The target is a protein from Acidobacteriota that contains an ABC transporter domain. The site is a stretch of its surface built from helices, strands and loops, where hydrophobic side chains lie among polar and charged ones.

Target sequence: MSLLSIQNLWKSFQSGPKTLRVLKGVSFNCQKGELLAVMGPSGCGKTTLLNLISGLDTSDKGRIVFNGVDLVPNKDTEWDQFRCENLGMVFQFNQLLPEFTAMENVALPALIRDRKRSIGDRDVQERAENLLSSLGLSERTHHRPAQLSGGEQQRVAIARALINSPSLLLADEPTGSLDQESGLRVFEMLRQLQQEMGFACLVVTHNRELAAMCDRIIALENETS

Starting binder, a 63-residue minibinder: MSPFERLVEAVRRVLREEFGIEDEKAIDDLTDEALYMILLYGASGKPPREEHIVEIVRRILRR

Co-folded model of the target and the binder:
């Protein structure tokens, strides 16, 4: 039933003599094809949660279950398959590689997934072109990041996250670096693409307007009402 | 040499020279993981520097 199950996740960091508890037994599910917003105060635990789900960091306690498979620390084969085949990520700061064109940036996860491919591979190019076109960038494929607006760069980053047809997209404040109008436009394009392609998306944000566009909202931490 | 090939070689050089890893299979596997982490963390619109690659590899090896 659920695509992603987060079960009792704990994470702390050492800050000098203090233990900073960032995640305190977090639990929730994300269904296949669901656009789920995770809201909470800026800088508390939202990015940490995404780092744990993506395997960039490891939890102190708890479990992450993906499509019925427990993603256990030190089971690298299952984590590698999860990241390579099932996971896309988008960040607030799009982090495009500046020496690569839009097309080349989009192609990178496919090249890493299958090292025998090249950027010139026809299948990879066609998939990248289709994604860029769906995001309104058909005239920008050969531009480098310096030639693109912030909103255009973010759309390239979205296309890059989707090149391997992931079942789950993790989005960390995906429009946080954009003005409000541009951000809503980019997020609407993401939502439409999510509906068309059927991937689940976990959107970590403090933006209530973006959260209202999602199927469901979960609050990590909230002031008492 | 393409920008992608230069990035791959920079990661492999760090693994060999900064971390003393000699096993080619281990270098290949760690290179793939480091490349994914570079994409996930991103370079803030700037080319990855050696110290950024070193920190990524250090995180991978700590796990």
């Amino acid at each position: 039933m659920s695509l992603l199950s987060i079960q009792n996740l704990w994470k702390s960091f050492q800050s000098g003599p203090k233990t900073l508890r960032v995640l305190k037994g977090v639990s929730f599910n994300c269904q296949k094809g669901e656009l789920l917003a995770v809201m909470g105060p800026s800088g508390c635990g939202k990015t940490t949660l995404l780092n744990l789900i993506s395997g960039l960091d490891t939890s102190d306690k708890g479990r992450i279950v993906f499509n019925g498979v427990d993603l256990v620390p030190n089971k690298d084969t299952e984590w590698d398959q999860f990241r390579c085949e099932n996971l896309g990520m988008v960040f607030q700061f799009n982090q495009l590689l500046p020496e690569f064109t839009a097309m080349e940036n989009v192609a990178l996860p496919a090249l890493i997934r299958d090292r025998k491919r090249s950027i010139g591979d026809r299948d990879v190019q066609e998939r990248a072109e289709n994604l860029l076109s769906s995001l309104g960038l058909s005239e920008r494929t050969h531009h480098r990041p310096a030639q693109l607006s912030g909103g255009e760069q973010q759309r390239v980053a979205i296309a890059r996250a989707l090149i391997n047809s992931p079942s789950l997209l993790l989005a960390d404040e995906p429009t946080g670096s954009l003005d409000q109008e541009s951000g809503l436009r980019v997020f609407e394009m993401l939502r439409q693409l999510q509906q068309e392609m059927g991937f689940a998306c976990l959107v970590v944000t403090h933006n209530r307007e973006l959260a209202a566009m999602c199927d469901r909202i979960i609050a990590l931490e909230n002031e008492t009402s | 040499m393409s920008p992608f090939e230069r990035l791959v070689e920079a990661v492999r050089r760090v693994l060999r020279e900064e971390f003393g890893i000699e096993d080619e299979k281990a270098i290949d596997d760690l290179t793939d993981e480091a490349l994914y982490m570079i994409l996930l963390y991103g370079a803030s619109g700037k080319p990855p520097r050696e110290e950024h690659i070193v920190e990524i590899v250090r995180r991978i090896l700590r796990r």

The binder initially meets the target through its first two helices and nearby loops. However plausible they seem, all structures and binding effects here are computed, not measured.

## Mutant 1

Is D28Q/L35F/G45L predicted to do anything to binding at all?

Yes, it weakens it. The binder gives up Asp28, which hydrogen-bonds through backbone to target Arg115, Leu35, which rests on target Ile112, and a loop glycine that grazes target Leu96 and Pro98. No reliable pose emerges, and the blame cannot be divided among the edits.

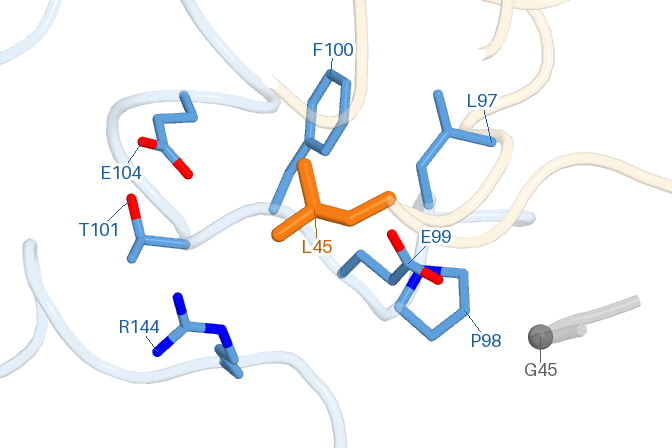
G45L, overlaid on the earlier pose near target Leu97, Pro98 and Phe100, with the old side chain gray, the new one orange and target residues blue. Throughout, dashed lines are the polar contacts of just the one model drawn; some don't hold up in repeat predictions, and the text doesn't count them.

## Mutant 2

Would P47A strengthen the binder's modelled grip on the target?

No, it stays roughly where it was. The binder's loop proline sits against target Pro98, whereas the smaller alanine only brushes Pro98 and Glu99. That packing seems to contribute little.

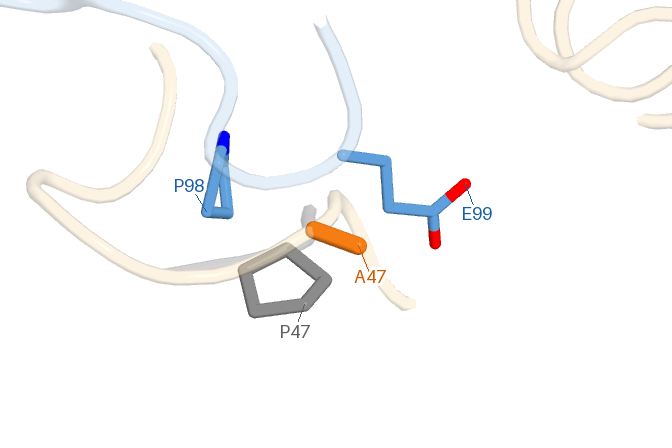
P47A beside target Pro98 and Glu99.

## Mutant 3

Is predicted binding worse or better with R6K/P47Y/R63Y?

Neither; it is about unchanged. Binder Lys6 drops the salt bridge to target Glu99, and Tyr47 merely skims target Leu97 and Pro98. Binder Tyr63 loses a hydrogen bond to target Gly55 but also removes a positive charge near target Arg83, so losses and relief may cancel.

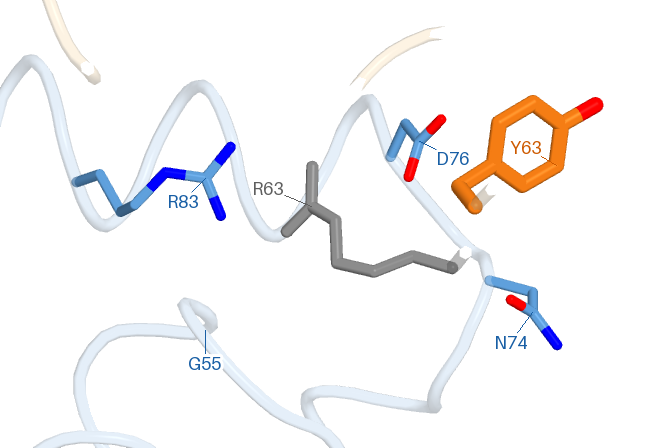
R63Y with target Gly55, Asn74, Asp76 and Arg83.

## Mutant 4

With L39K, is predicted binding tightened or loosened?

Loosened, by the look of it. Binder Leu39, on the second helix, nestles against target Leu108, Pro109 and Ile112, and with lysine the complex has no dependable arrangement. Burying a charge in this oily patch is probably too costly.

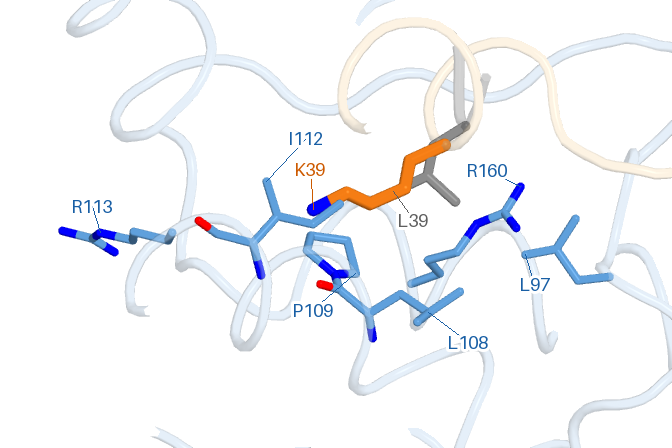
L39K, overlaid on the earlier pose near target Leu108, Pro109, Ile112 and Arg160.

## Mutant 5

Should I expect F4R/L7Y/L35F to leave binding intact, or change it?

Expect a change for the worse. On the binder's first helix, Phe4 covers target Leu108, Leu111 and Ile112, while Leu7 just reaches target Leu97. The mutant finds no convincing pose. Arginine seems ill suited to that hydrophobic surface, but extra bulk at binder positions 7 and 35 could also be responsible.

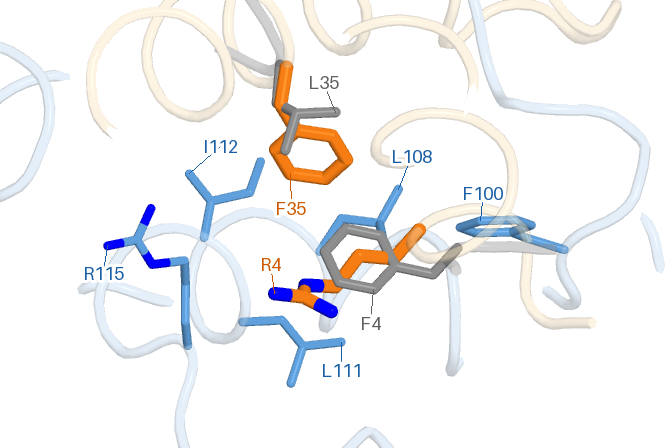
F4R/L35F, overlaid on the earlier pose near target Leu108, Leu111 and Ile112.

## Mutant 6

Is R6Q/D32H/L40K predicted to bind more tightly than the current lead?

No, less tightly, and its placement is uncertain. The edits remove the binder's salt bridges from Arg6 to target Glu99 and from Asp32 to target Arg115. They also put a charge where binder Leu40 meets target Leu56, Met89 and Phe91. Other mutants tolerate losing either bridge, which makes the lysine the likeliest suspect.

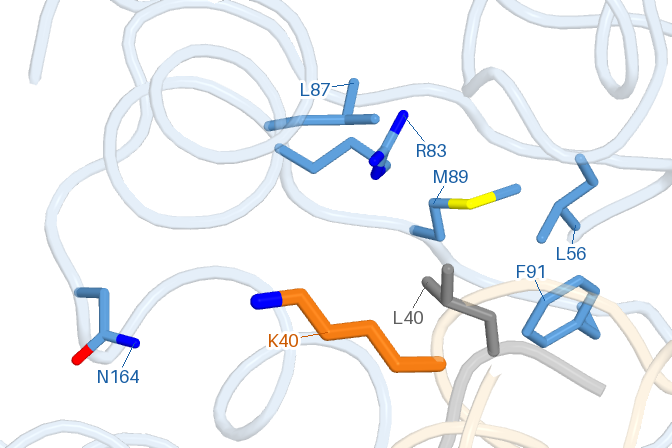
L40K with target Leu56, Arg83, Met89 and Phe91.

## Mutant 7

Does G42L do anything to predicted binding?

Yes, it strengthens it. The glycine in the binder's second helix hardly reaches target Gln95. Leucine lies against Gln95 and Leu97, and its backbone hydrogen-bonds to that of Gln95, probably anchoring the helix to this target loop. The binder also shifts, bringing its Tyr36 onto target Asp80 and breaking the salt bridge from its Glu33 to target Arg83. This mutant becomes the current lead.

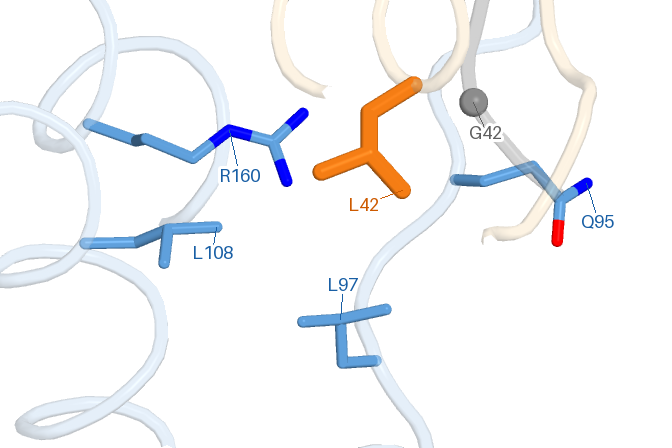
G42L with target Gln95, Leu97, Leu108 and Arg160.

## Mutant 8

Would V8Q strengthen the predicted grip?

No, it weakens it sharply, leaving no trustworthy pose. Binder Val8 makes only glancing contact with target Arg115, so the contacts do not explain the loss. Perhaps valine helps hold the binder's own helices together.

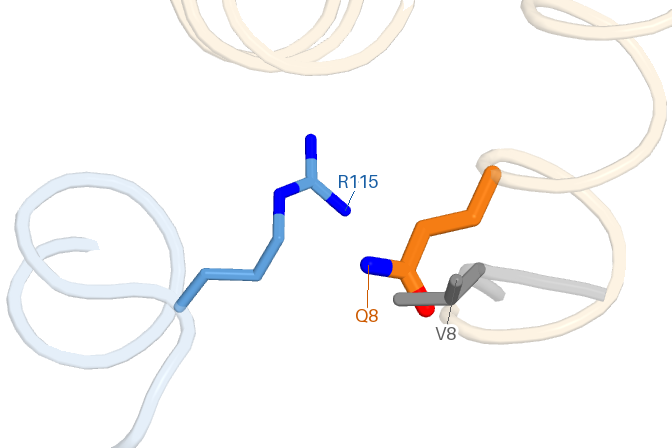
V8Q near target Arg115.

## Mutant 9

Is modelled binding worse or better with G45N?

Neither, to any clear degree. The binder's loop glycine grazes target Phe93 and Gln95, and asparagine is just as loosely engaged with target Phe91, Phe93 and Asp172. The added amide seems to find no useful partner.

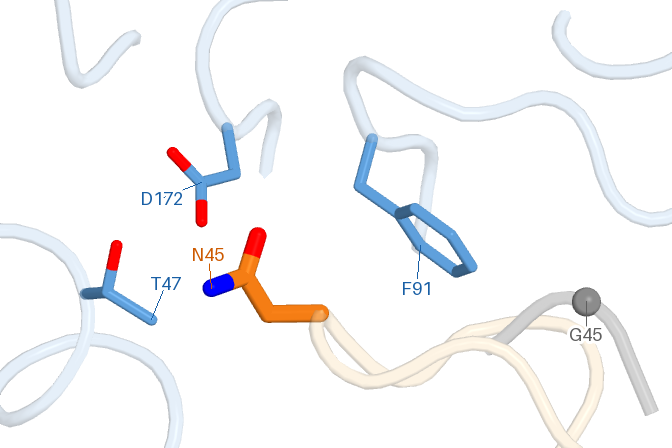
G45N near target Thr47, Phe91 and Asp172, with the old binder laid onto the new pose.

## Mutant 10

With L35V, is computed binding tightened or loosened?

Greatly loosened, it appears. Binder Leu35 presses on target Ile112, and with valine no credible pose remains. Valine is hydrophobic too, but it is shorter and branches next to the backbone, so leucine's particular shape probably matters.

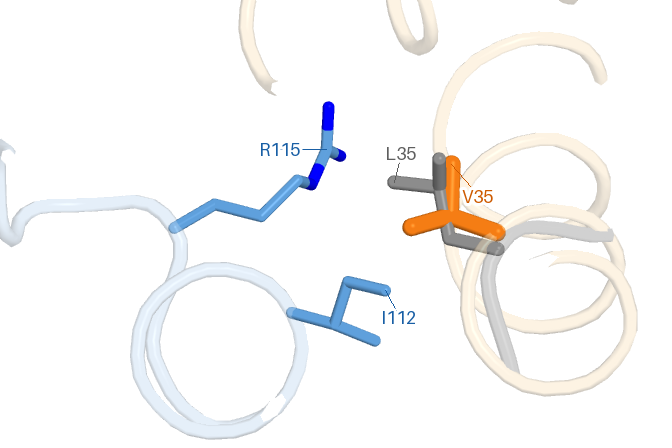
L35V, overlaid on the earlier pose near target Ile112 and Arg115.

## Mutant 11

Should I expect P47V to leave binding intact, or change it?

Expect a change for the better. In the current lead, binder Pro47 only skims target Gln95, whereas valine settles against it. A compact, branched side chain seems to fit this loop well. The edit joins G42L in the current lead.

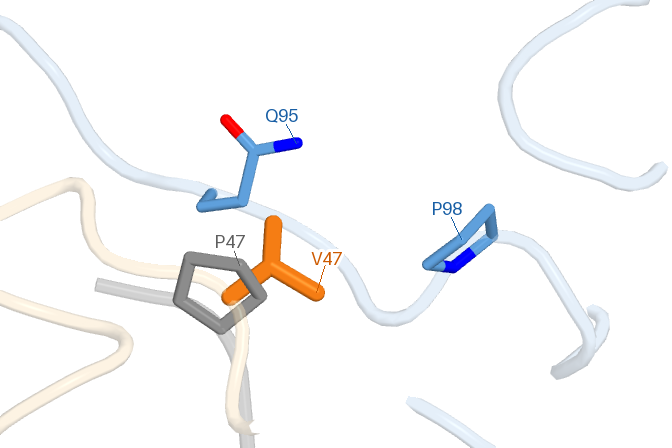
P47V beside target Gln95 and Pro98.

## Mutant 12

Is R12Q/L35I/A43V predicted to bind more tightly than the current lead?

No, far less tightly, with no reliable placement. On the binder, R12Q removes a like charge near target Arg115, and A43V enlarges a residue that lightly meets target Met89 and Phe91. L35I disturbs the contact with target Ile112 and, given the valine result, is a plausible though unproven cause.

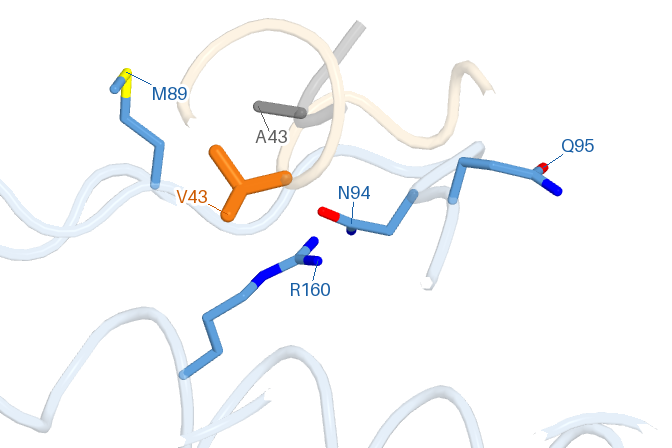
A43V, overlaid on the earlier pose near target Met89, Asn94, Gln95 and Arg160.

## Mutant 13

Is F4L/E33K/L35R predicted to affect binding at all?

Yes, it weakens it severely, and no pose is convincing. Binder Phe4 and Leu35 both lean on target Ile112; one shrinks and the other becomes charged. Binder Glu33, against target Thr77, reverses its charge. Disrupting the hydrophobic cluster could account for the result, although no edit is isolated.

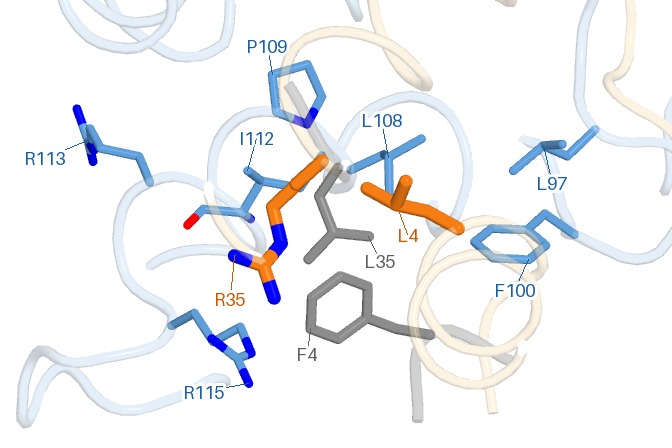
F4L/L35R, overlaid on the earlier pose near target Leu108, Ile112 and Arg115.

## Mutant 14

Would D32T/A43T/S44L strengthen the modelled grip?

Yes, by a wide margin. Binder Ala43 and Ser44 make only faint contacts, but Thr43 fits against target Met89 and Phe91, and Leu44 also meets Phe91. Binder Thr32 trades salt bridges with target Arg115 and Lys116 for a hydrogen bond to Arg115. Better coverage of the hydrophobic strand residues is a likely reason, though the credit belongs to the set. All three edits enter the current lead.

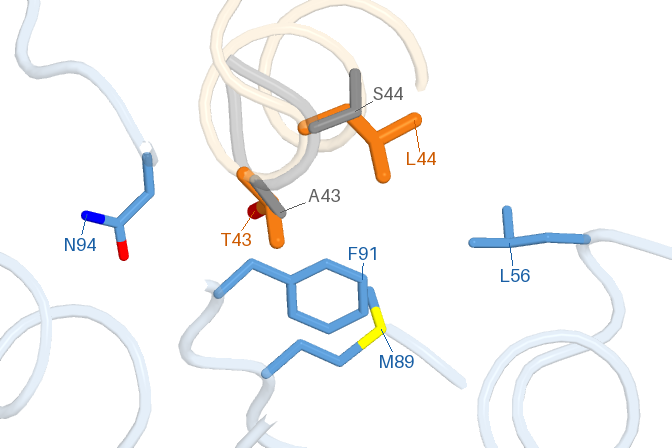
A43T/S44L with target Leu56, Met89, Phe91 and Asn94.

## Mutant 15

Is predicted binding worse or better with K46R?

Neither; it is essentially unchanged. Lysine and arginine in this binder loop both just brush target Gln95, and the charge stays the same.

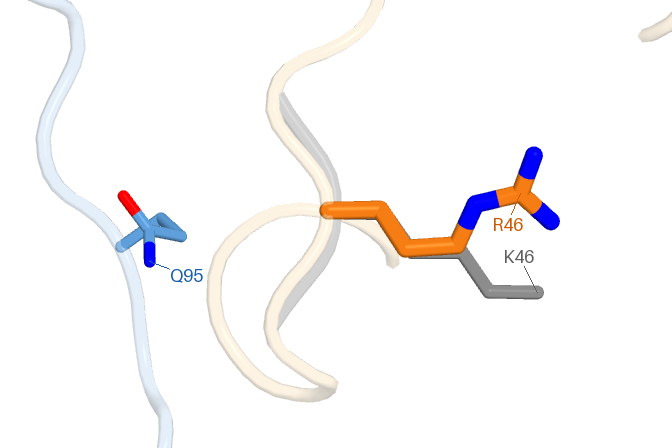
K46R near target Gln95.

## Mutant 16

With R12E/E33Q/Y41E, is modelled binding tightened or loosened?

Tightened, by the look of it. R12E removes a positive charge near target Arg115, and E33Q removes a negative one near target Asp80, with the glutamine resting on target Thr77. Binder position 41 has no lasting contact before or after. Binder Arg63 also gains a salt bridge to target Asp76. Reduced repulsion may explain the gain, and all three edits are kept in the current lead.

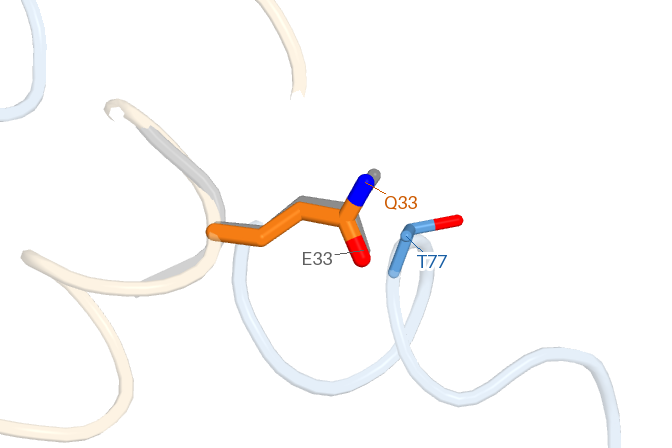
E33Q beside target Thr77.

## Mutant 17

Should I expect L7W/Y36L/L39D to leave binding intact, or change it?

Expect a large change for the worse. Binder Trp7 gains packing against target Leu97, and Leu36 keeps the tyrosine's target neighbours, Asp80, Cys84 and Ile112. Binder Asp39 forms a salt bridge with target Arg160 but leaves Pro109, while binder Leu42 loses its hold on target Gln95. As with lysine, charge at position 39 may be the problem, although the other edits could contribute.

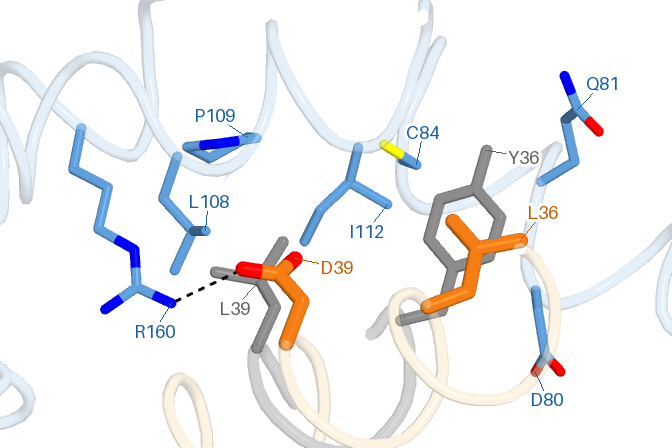
Y36L/L39D with target Asp80, Cys84, Pro109, Ile112 and Arg160.

## Mutant 18

Is V8D/L42M/V47Y predicted to bind more tightly than the current lead?

No, much less tightly. Binder Asp8 gains a salt bridge to target Arg115, and Tyr47 keeps valine's contacts with target Gln95 and Pro98. Binder Met42 retains the backbone bond to Gln95 but moves its packing from that residue toward target Leu108. These contacts do not explain so large a drop. Since V8Q also fares badly, losing binder Val8 is a reasonable suspect.

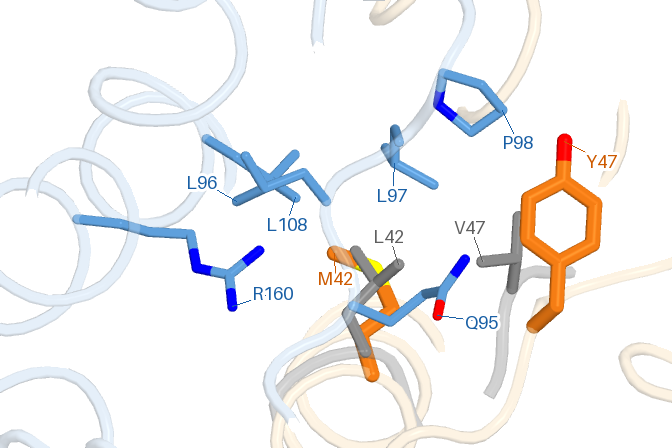
L42M/V47Y with target Gln95, Leu97, Pro98 and Leu108.

## What the target wants

The best design overall is mutant 16, carrying R12E/D32T/E33Q/Y41E/G42L/A43T/S44L/P47V. It is predicted to bind far better than the starting binder, with a confidently modelled interface.

Final sequence: MSPFERLVEAVERVLREEFGIEDEKAIDDLTTQALYMILLELTLGKVPREEHIVEIVRRILRR

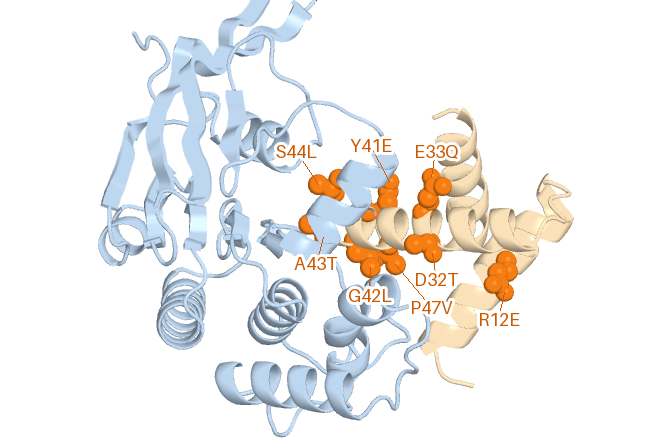
The final complex, with the target pale blue, the binder pale orange and side chains that differ from the start as orange spheres.

The predictions favor hydrophobic cover for the target's Leu108, Pro109, Leu111 and Ile112, supplied by binder Phe4, Leu35, Tyr36 and Leu39. They also favor filling out the end of the second helix and the loop beyond it. Binder Leu42 and Val47 meet the target's Gln95 loop, Thr43 and Leu44 cover its Met89 and Phe91, and Leu40 rests on its Leu56.

Around the rim, the models favor polar residues that avoid like charges. Binder Asp28 and Thr32 engage target Arg115, Gln33 rests on target Thr77, and Arg63 pairs with target Asp76 and Asp80. Binder positions 45 and 46 tolerate the mild edits tried alone.

The predictions disfavor replacing binder Leu35, making Val8 polar, or putting a charge at position 39 and, less certainly, at 4 or 40. A new salt bridge is no guarantee of better predicted binding when it comes at the cost of a hydrophobic side chain.